# Fitting a minibinder to a PolC-type DNA polymerase III

How can one small protein cover greasy side chains, satisfy backbone hydrogen-bonding groups and accommodate scattered charges all at once? That is the problem posed by this site on a PolC-type DNA polymerase III from Gammaproteobacteria, where helices, strands and loops share one surface.

The target sequence, possibly one domain of the protein: MLTRWLKRWKRVLGAEIRRQRVEPAPHWPAPLKNYLLQPFADAQTPLSELQFLAVDFETTGLSPARDQILSIGMVDLTLEGIDIASTEEILLNHGEFVKAESAQINGLTPKILQQGITLSRGINRLLERAQGKVLLAHHCQIENSFITAFLQNNYNLSTFPVCFIDTLQIEKRFSYAGRSRYHESYQLNDLRSYYHLPDYLAHSAASDAFACAELFLVQAKKLNLQQLAISQLTVD

The starting 78-residue minibinder: MIGPTTKYLNIQDPAARRAYRETVEEFLREFVQRKFLQSKYKDSSSGKERADLKRQIGEKQAIERVLWARPMRILAAH

Predicted structure:
């Protein structure tokens, strides 16, 4: 019982300690170095005082070792609202090796993706926008694992110091419906439907990041999360 | 800036809820396409291409300005 609370509290402290222990190499790109220079919010900071970046990755699959990021969606928010004008979608060019089945599902054809930028430039842009913010995703293990693999492969950096909040985990941990296993699905659209949020027809990385931000704001209000400390909500 | 999404939940009129959804989707599509065009503009060295991209960017900015106000008015009315 107490060990679980101590582990949660240690995760926030552990991310800051890992950030402090990273020694940036001189040749690392400025976005990465600047990101690592920004301290995370104190573990006791309430959600109402934080800035968030909602992130969604469209990928060819779930494994960073075998799969690729096709696009990155991002949008800024606070508990006061979503800055829709901050919405960004980055298309990533991986050449001709994108799986056709993924392109059909998310509308990212090989021709459209060939107009994208490199993975390195895409991640650098994400890191620029993530400075001093709490990252927010639906099922954030996907985003976290792909970013971590990128940092390992390109910079031999085995850790991604980050404060992540996961709307899937919020629902499981804090809602009665989540704790009682009422939900048949924890997919973003199904949780949004449960909360009576709009059913957006587009499923781009940008629209899903925006949709995740909307779900988070409703969860924060309905579950009274506003005054909870960041350490009570983060995942590893 | 779209204010707290929880105000959307107070909208009971199905037509107003549809209008909100459709306007947000249209704005996101236009805004994302504009950001993509701006990225291409930064990378282009062709004078013809740059002029055409600048025109397209301006057209989307005009559309976005019109679309931006509508979700805010719907939320404020409810």

Nothing here is measured: structures and effects on binding alike are computed predictions. Each round changes the running best, initially the starting design, and is compared with it. Residues belong to the binder unless marked as the target's.

## Round 1: Positions 2 and 20

Problem: What's the likely effect of changing isoleucine 2 to threonine and tyrosine 20 to isoleucine?

Solution: Likely a large loss in binding. In the starting design, Ile2 makes a backbone hydrogen bond with target Ile82 and touches target Ile84, while Tyr20 rests on target Pro198 and hydrogen-bonds to target Glu214. The variant cannot be placed reliably, so its contacts are unknown. Losing either the greasy isoleucine or the tyrosine's ring and hydroxyl could matter. The starting design stays.

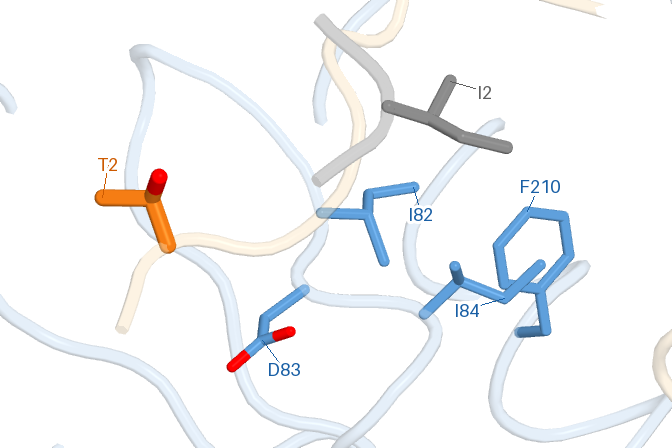
Isoleucine 2 to threonine, overlaid on the earlier pose, with the old side chain gray, the new one orange and target Ile82, Asp83, Ile84 and Phe210 blue. The close-ups each come from a single predicted structure, whose polar contacts are dashed; a bond that most other predictions lack is treated as absent in the text.

## Round 2: Positions 3 and 68

Problem: Does changing glycine 3 to leucine and tryptophan 68 to phenylalanine compromise binding?

Solution: It doesn't; predicted binding strengthens greatly. Gly3, in the opening loop, only grazes the target, whereas Leu3 takes over Ile2's backbone hydrogen bond with target Ile82. In helix 3, Phe68 gives up the tryptophan's steady contact with target Ile84. Leucine, being less flexible than glycine, may settle the loop against the target's strand, though neither change is tested alone. Both carry forward.

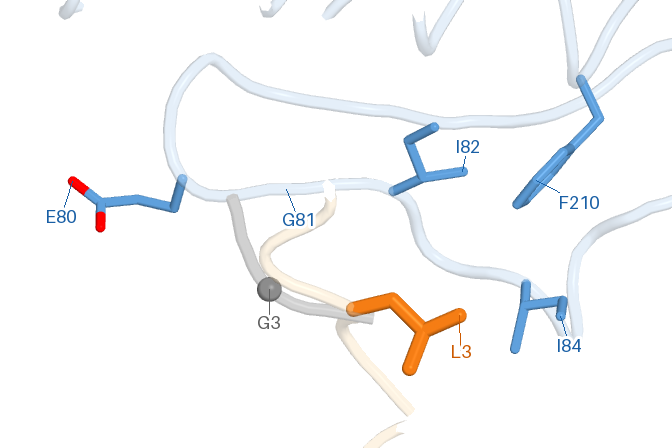
Glycine 3 to leucine, beside target Gly81, Ile82, Ile84 and Phe210.

## Round 3: Positions 40 and 43

Problem: How would changing lysine 40 and aspartate 43 to arginine affect engagement with the target?

Solution: Predicted engagement is about the same. Either side chain at position 40 brushes target Gln115, and Arg43 just reaches the target's Gln115 to Ile117, where aspartate has no steady contact. Such glancing contacts from helix 2 probably add little. Neither change is kept.

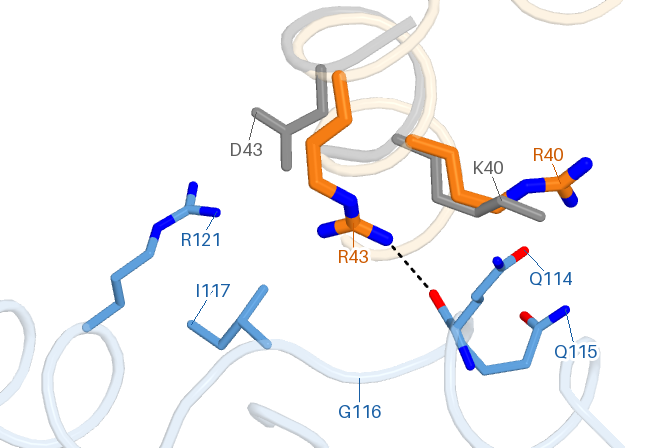
Lysine 40 and aspartate 43 to arginine, near target Gln115, Ile117 and Arg121.

## Round 4: Positions 3 and 40

Problem: How would you characterise the effect of leucine 3 to glutamate with lysine 40 to valine?

Solution: Strongly unfavourable: modelled binding suffers. Glu3 loses the backbone bond to target Ile82, and Met1 loses its bond to target Asp83, although Val40 gains contact with target Ile112. A carboxylate beside hydrophobic residues plausibly unsettles the loop, but valine may share the blame. The running best stands.

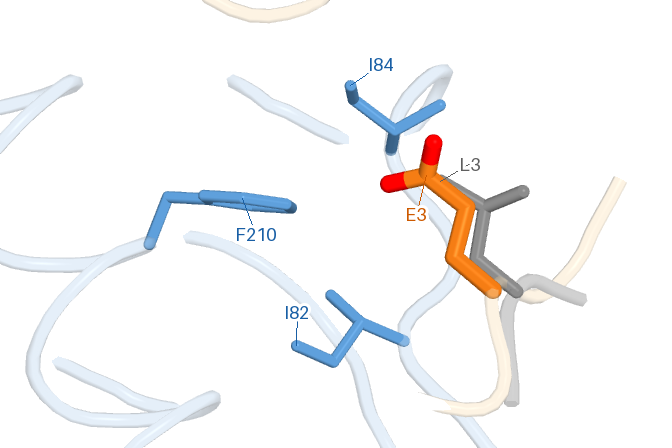
Leucine 3 to glutamate, beside target Ile82, Ile84 and Phe210.

## Round 5: Position 3

Problem: What happens to predicted affinity on changing leucine 3 to tryptophan?

Solution: Predicted affinity falls. Trp3 keeps the backbone bond to target Ile82 and adds packing against target Ile84 and Phe210, so the contacts alone don't explain the loss. The bulky ring may fit awkwardly. Leucine stays.

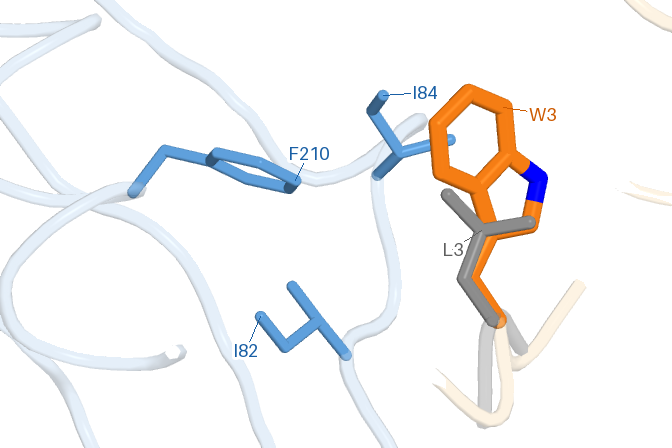
Leucine 3 to tryptophan, beside target Ile82, Ile84 and Phe210.

## Round 6: Positions 3 and 8

Problem: What's the likely effect of leucine 3 to alanine with tyrosine 8 to serine?

Solution: Likely a large loss in binding. In the running best, Leu3 bonds to the backbone of target Ile82, and Tyr8 in helix 1 covers target Leu197 and Pro198. No dependable bound structure emerges for the variant. Both changes remove hydrophobic surface, a possible cause, and both are dropped.

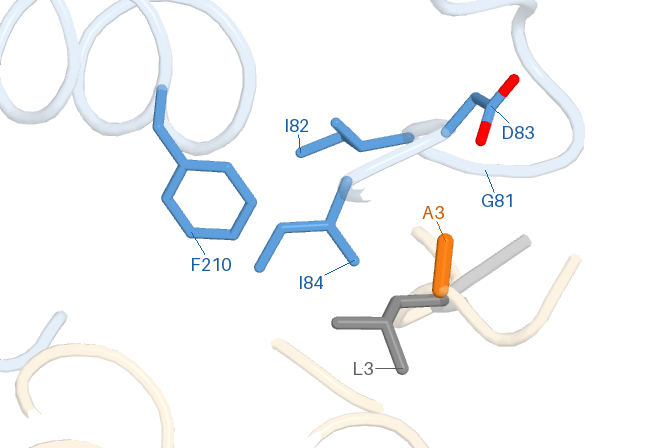
Leucine 3 to alanine, near target Ile82, Asp83, Ile84 and Phe210.

## Round 7: Positions 35 and 39

Problem: Does changing lysine 35 to glycine and serine 39 to glutamine compromise binding?

Solution: No, it strengthens predicted binding. Lys35 in helix 2 sits near the similarly positive target Arg125, so glycine may relieve repulsion. Gln39 reaches target Ile117, while the shorter serine has no steady partner. Either change could account for the gain, and both join the running best.

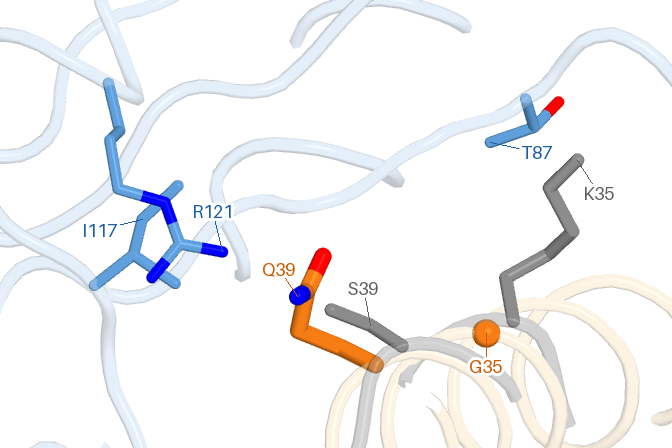
Lysine 35 to glycine and serine 39 to glutamine, with target Thr87, Ile117 and Arg121.

## Round 8: Positions 25 and 39

Problem: How would glutamate 25 to aspartate with glutamine 39 to methionine alter engagement?

Solution: Modelled engagement weakens. In helix 2, Asp25 keeps the hydrogen bond to the backbone of target Leu201 and adds one to target Ala202, while Met39 still touches target Ile117. Phe27 loses contact with target Ala85, but no clear cause emerges. Neither change is kept.

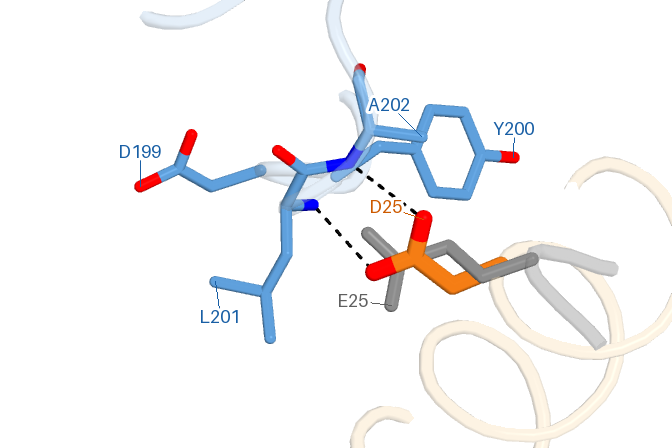
Glutamate 25 to aspartate, beside target Tyr200, Leu201 and Ala202.

## Round 9: Positions 1 and 3

Problem: How would you characterise the effect of methionine 1 to glutamine with leucine 3 to phenylalanine?

Solution: Unfavourable: predicted binding suffers. Position 1 skims the target's strand either way, and Phe3, like leucine here, bonds to target Ile82 and touches target Ile84. These similar contacts explain little. An aromatic ring may suit position 3 poorly, as tryptophan suggests, though Gln1 could also contribute. The running best stands.

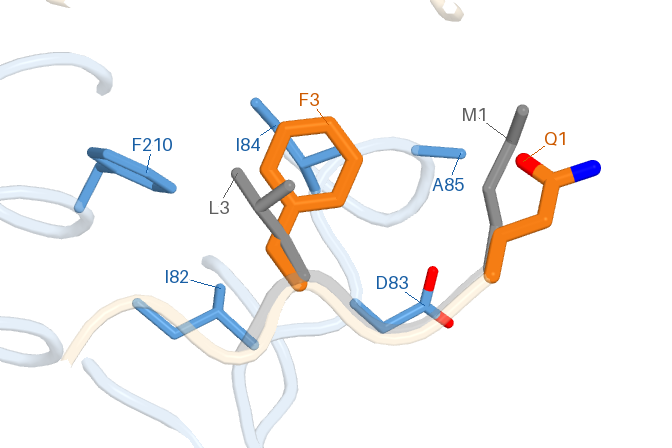
Methionine 1 to glutamine and leucine 3 to phenylalanine, near target Ile82, Ile84 and Phe210.

## Round 10: Position 55

Problem: What happens to predicted affinity on changing arginine 55 to lysine?

Solution: Predicted affinity holds steady. This helix 3 position keeps its positive charge and has no lasting target contact either way, which probably explains the indifference. Arginine stays.

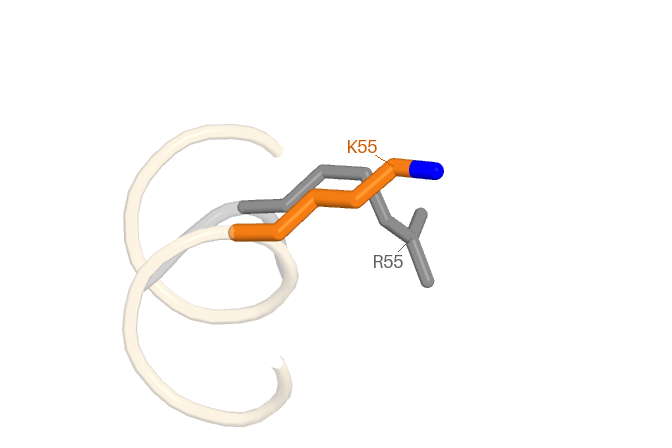
Arginine 55 to lysine, with no target residue close enough to draw.

## Round 11: Position 15

Problem: What's the likely effect of changing alanine 15 to glutamate?

Solution: Likely no real change in binding. Neither side chain at this helix 2 position holds a contact with the target, so the added charge presumably faces water. Alanine stays.

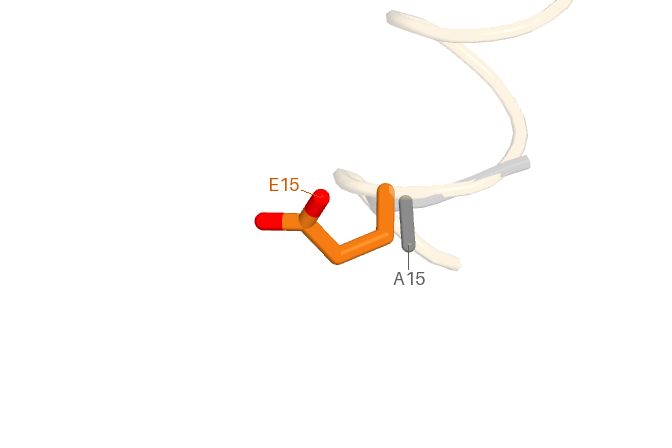
Alanine 15 to glutamate, with no target residue near enough to show.

## Round 12: Positions 2 and 32

Problem: Does changing isoleucine 2 to methionine and valine 32 to lysine compromise binding?

Solution: Yes, predicted binding is compromised. Met2 keeps isoleucine's contacts and adds target Thr78 and Ile82. Lys32, in helix 2, touches target Glu89 as valine does and adds a salt bridge, while Phe36 loses contact with that glutamate. The bridge may not repay the cost of stripping water from its charges, but the two changes' effects cannot be separated. Both are dropped.

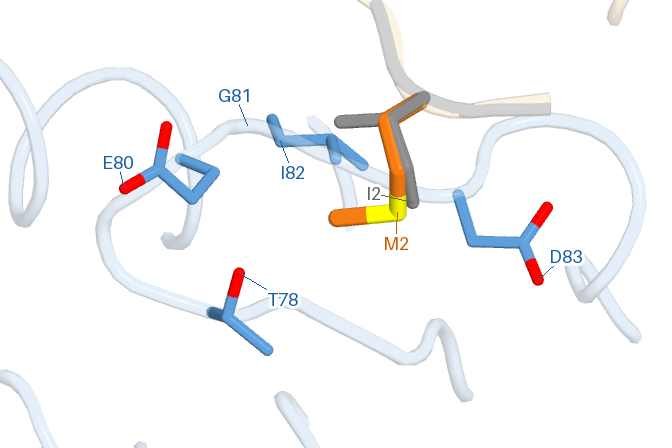
Isoleucine 2 to methionine, near target Thr78, Gly81, Ile82 and Asp83.

## Round 13: Positions 27 and 39

Problem: How would changing phenylalanine 27 and glutamine 39 to histidine affect engagement?

Solution: Engagement is expected to weaken. Phe27 in helix 2 covers target Ile84 and Ala85, but His27 retains only the isoleucine. His39 trades packing on target Ile117 for a hydrogen bond to target Glu88. Lost nonpolar contact at either position could be responsible. The running best stands.

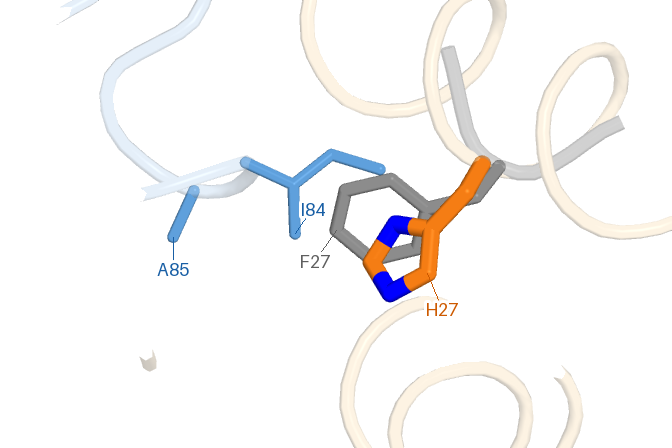
Phenylalanine 27 to histidine, beside target Ile84 and Ala85.

## Round 14: Positions 8 and 39

Problem: How would you characterise the effect of tyrosine 8 to isoleucine with glutamine 39 to phenylalanine?

Solution: Strongly unfavourable: computed binding suffers. Ile8 keeps target Pro198 but loses target Leu197. Phe39 extends beyond target Ile117 to target Glu88 and Ile90. Position 8 may need tyrosine's broad ring, consistent with the serine variant, or a greasy ring beside the target's glutamate may be costly. Neither change is kept.

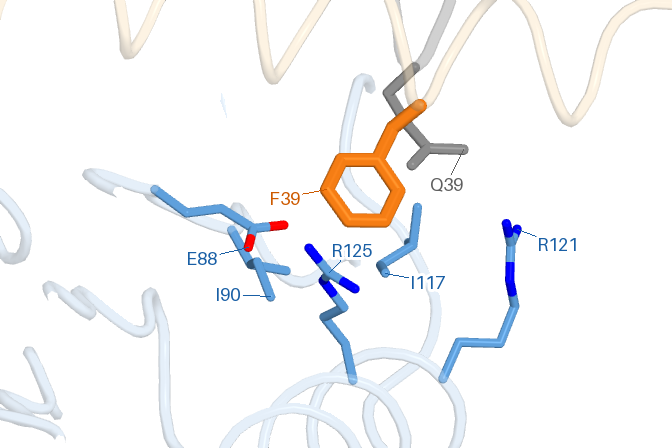
Glutamine 39 to phenylalanine, near target Glu88, Ile90 and Ile117.

## Round 15: Position 31

Problem: What happens to predicted affinity on changing phenylalanine 31 to alanine?

Solution: Predicted affinity rises. Phe31 presses on target Ala85 and Thr87, whereas Ala31 hardly reaches the surface. With the ring gone, Arg34 hydrogen-bonds to the backbone of target Ala85, and Met1 packs against that same residue. Making room for these neighbours seems to outweigh a new like-charge approach between Lys42 and target Arg125. The change carries forward.

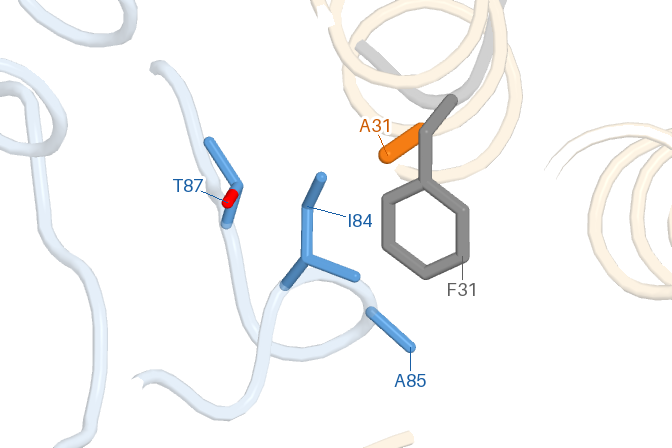
Phenylalanine 31 to alanine, beside target Ile84, Ala85 and Thr87.

## Round 16: Positions 2 and 25

Problem: What's the likely effect of isoleucine 2 to valine with glutamate 25 to arginine?

Solution: Likely no real change in binding. Val2 keeps target Gly81 but loses target Asp83. Arg25 still lies against target Tyr200, bonding to its backbone instead of target Leu201's, and Tyr20 slips off target Pro198. Length may matter more than charge at position 25, unless the changes offset each other. Neither is kept.

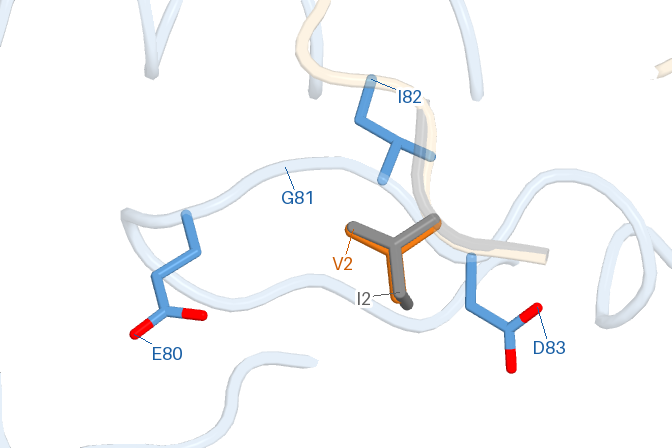
Isoleucine 2 to valine, near target Gly81, Ile82 and Asp83.

## What this target wants

The overall best comes from round 15 and is predicted to bind far better than the start. It carries glycine 3 to leucine, phenylalanine 31 to alanine, lysine 35 to glycine, serine 39 to glutamine and tryptophan 68 to phenylalanine.

Its sequence: MILPTTKYLNIQDPAARRAYRETVEEFLREAVQRGFLQQKYKDSSSGKERADLKRQIGEKQAIERVLFARPMRILAAH

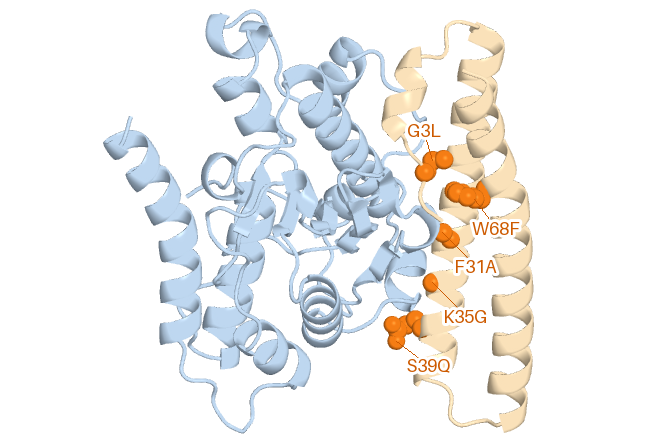
The whole final complex, with the target pale blue, the binder pale orange and side chains that differ from the start as orange spheres.

The predictions favour an opening loop that pairs with the backbone of target Ile82 and Ile84, with a branched aliphatic residue at position 2 and leucine at 3. In helix 1, they favour Tyr8's ring over target Leu197 and Pro198. Helix 2 does best with a long side chain at 25, a hydrophobic ring at 27, a small residue at 31, no positive charge at 35 and glutamine at 39.

Only the preferences for leucine over tryptophan at 3 and alanine over phenylalanine at 31 rest on isolated changes; the others are inferred from pairs. Thr6 and Leu9 against target Val218, and Val24 and Leu28 against target Phe210, also carry the modelled interface but are never varied.

The predictions argue against excess bulk at 3 and 31 and, less certainly, against a charge at 3 or removing the tyrosines at 8 and 20. They favour side chains sized to their place, since extra contacts often accompany weaker predicted binding.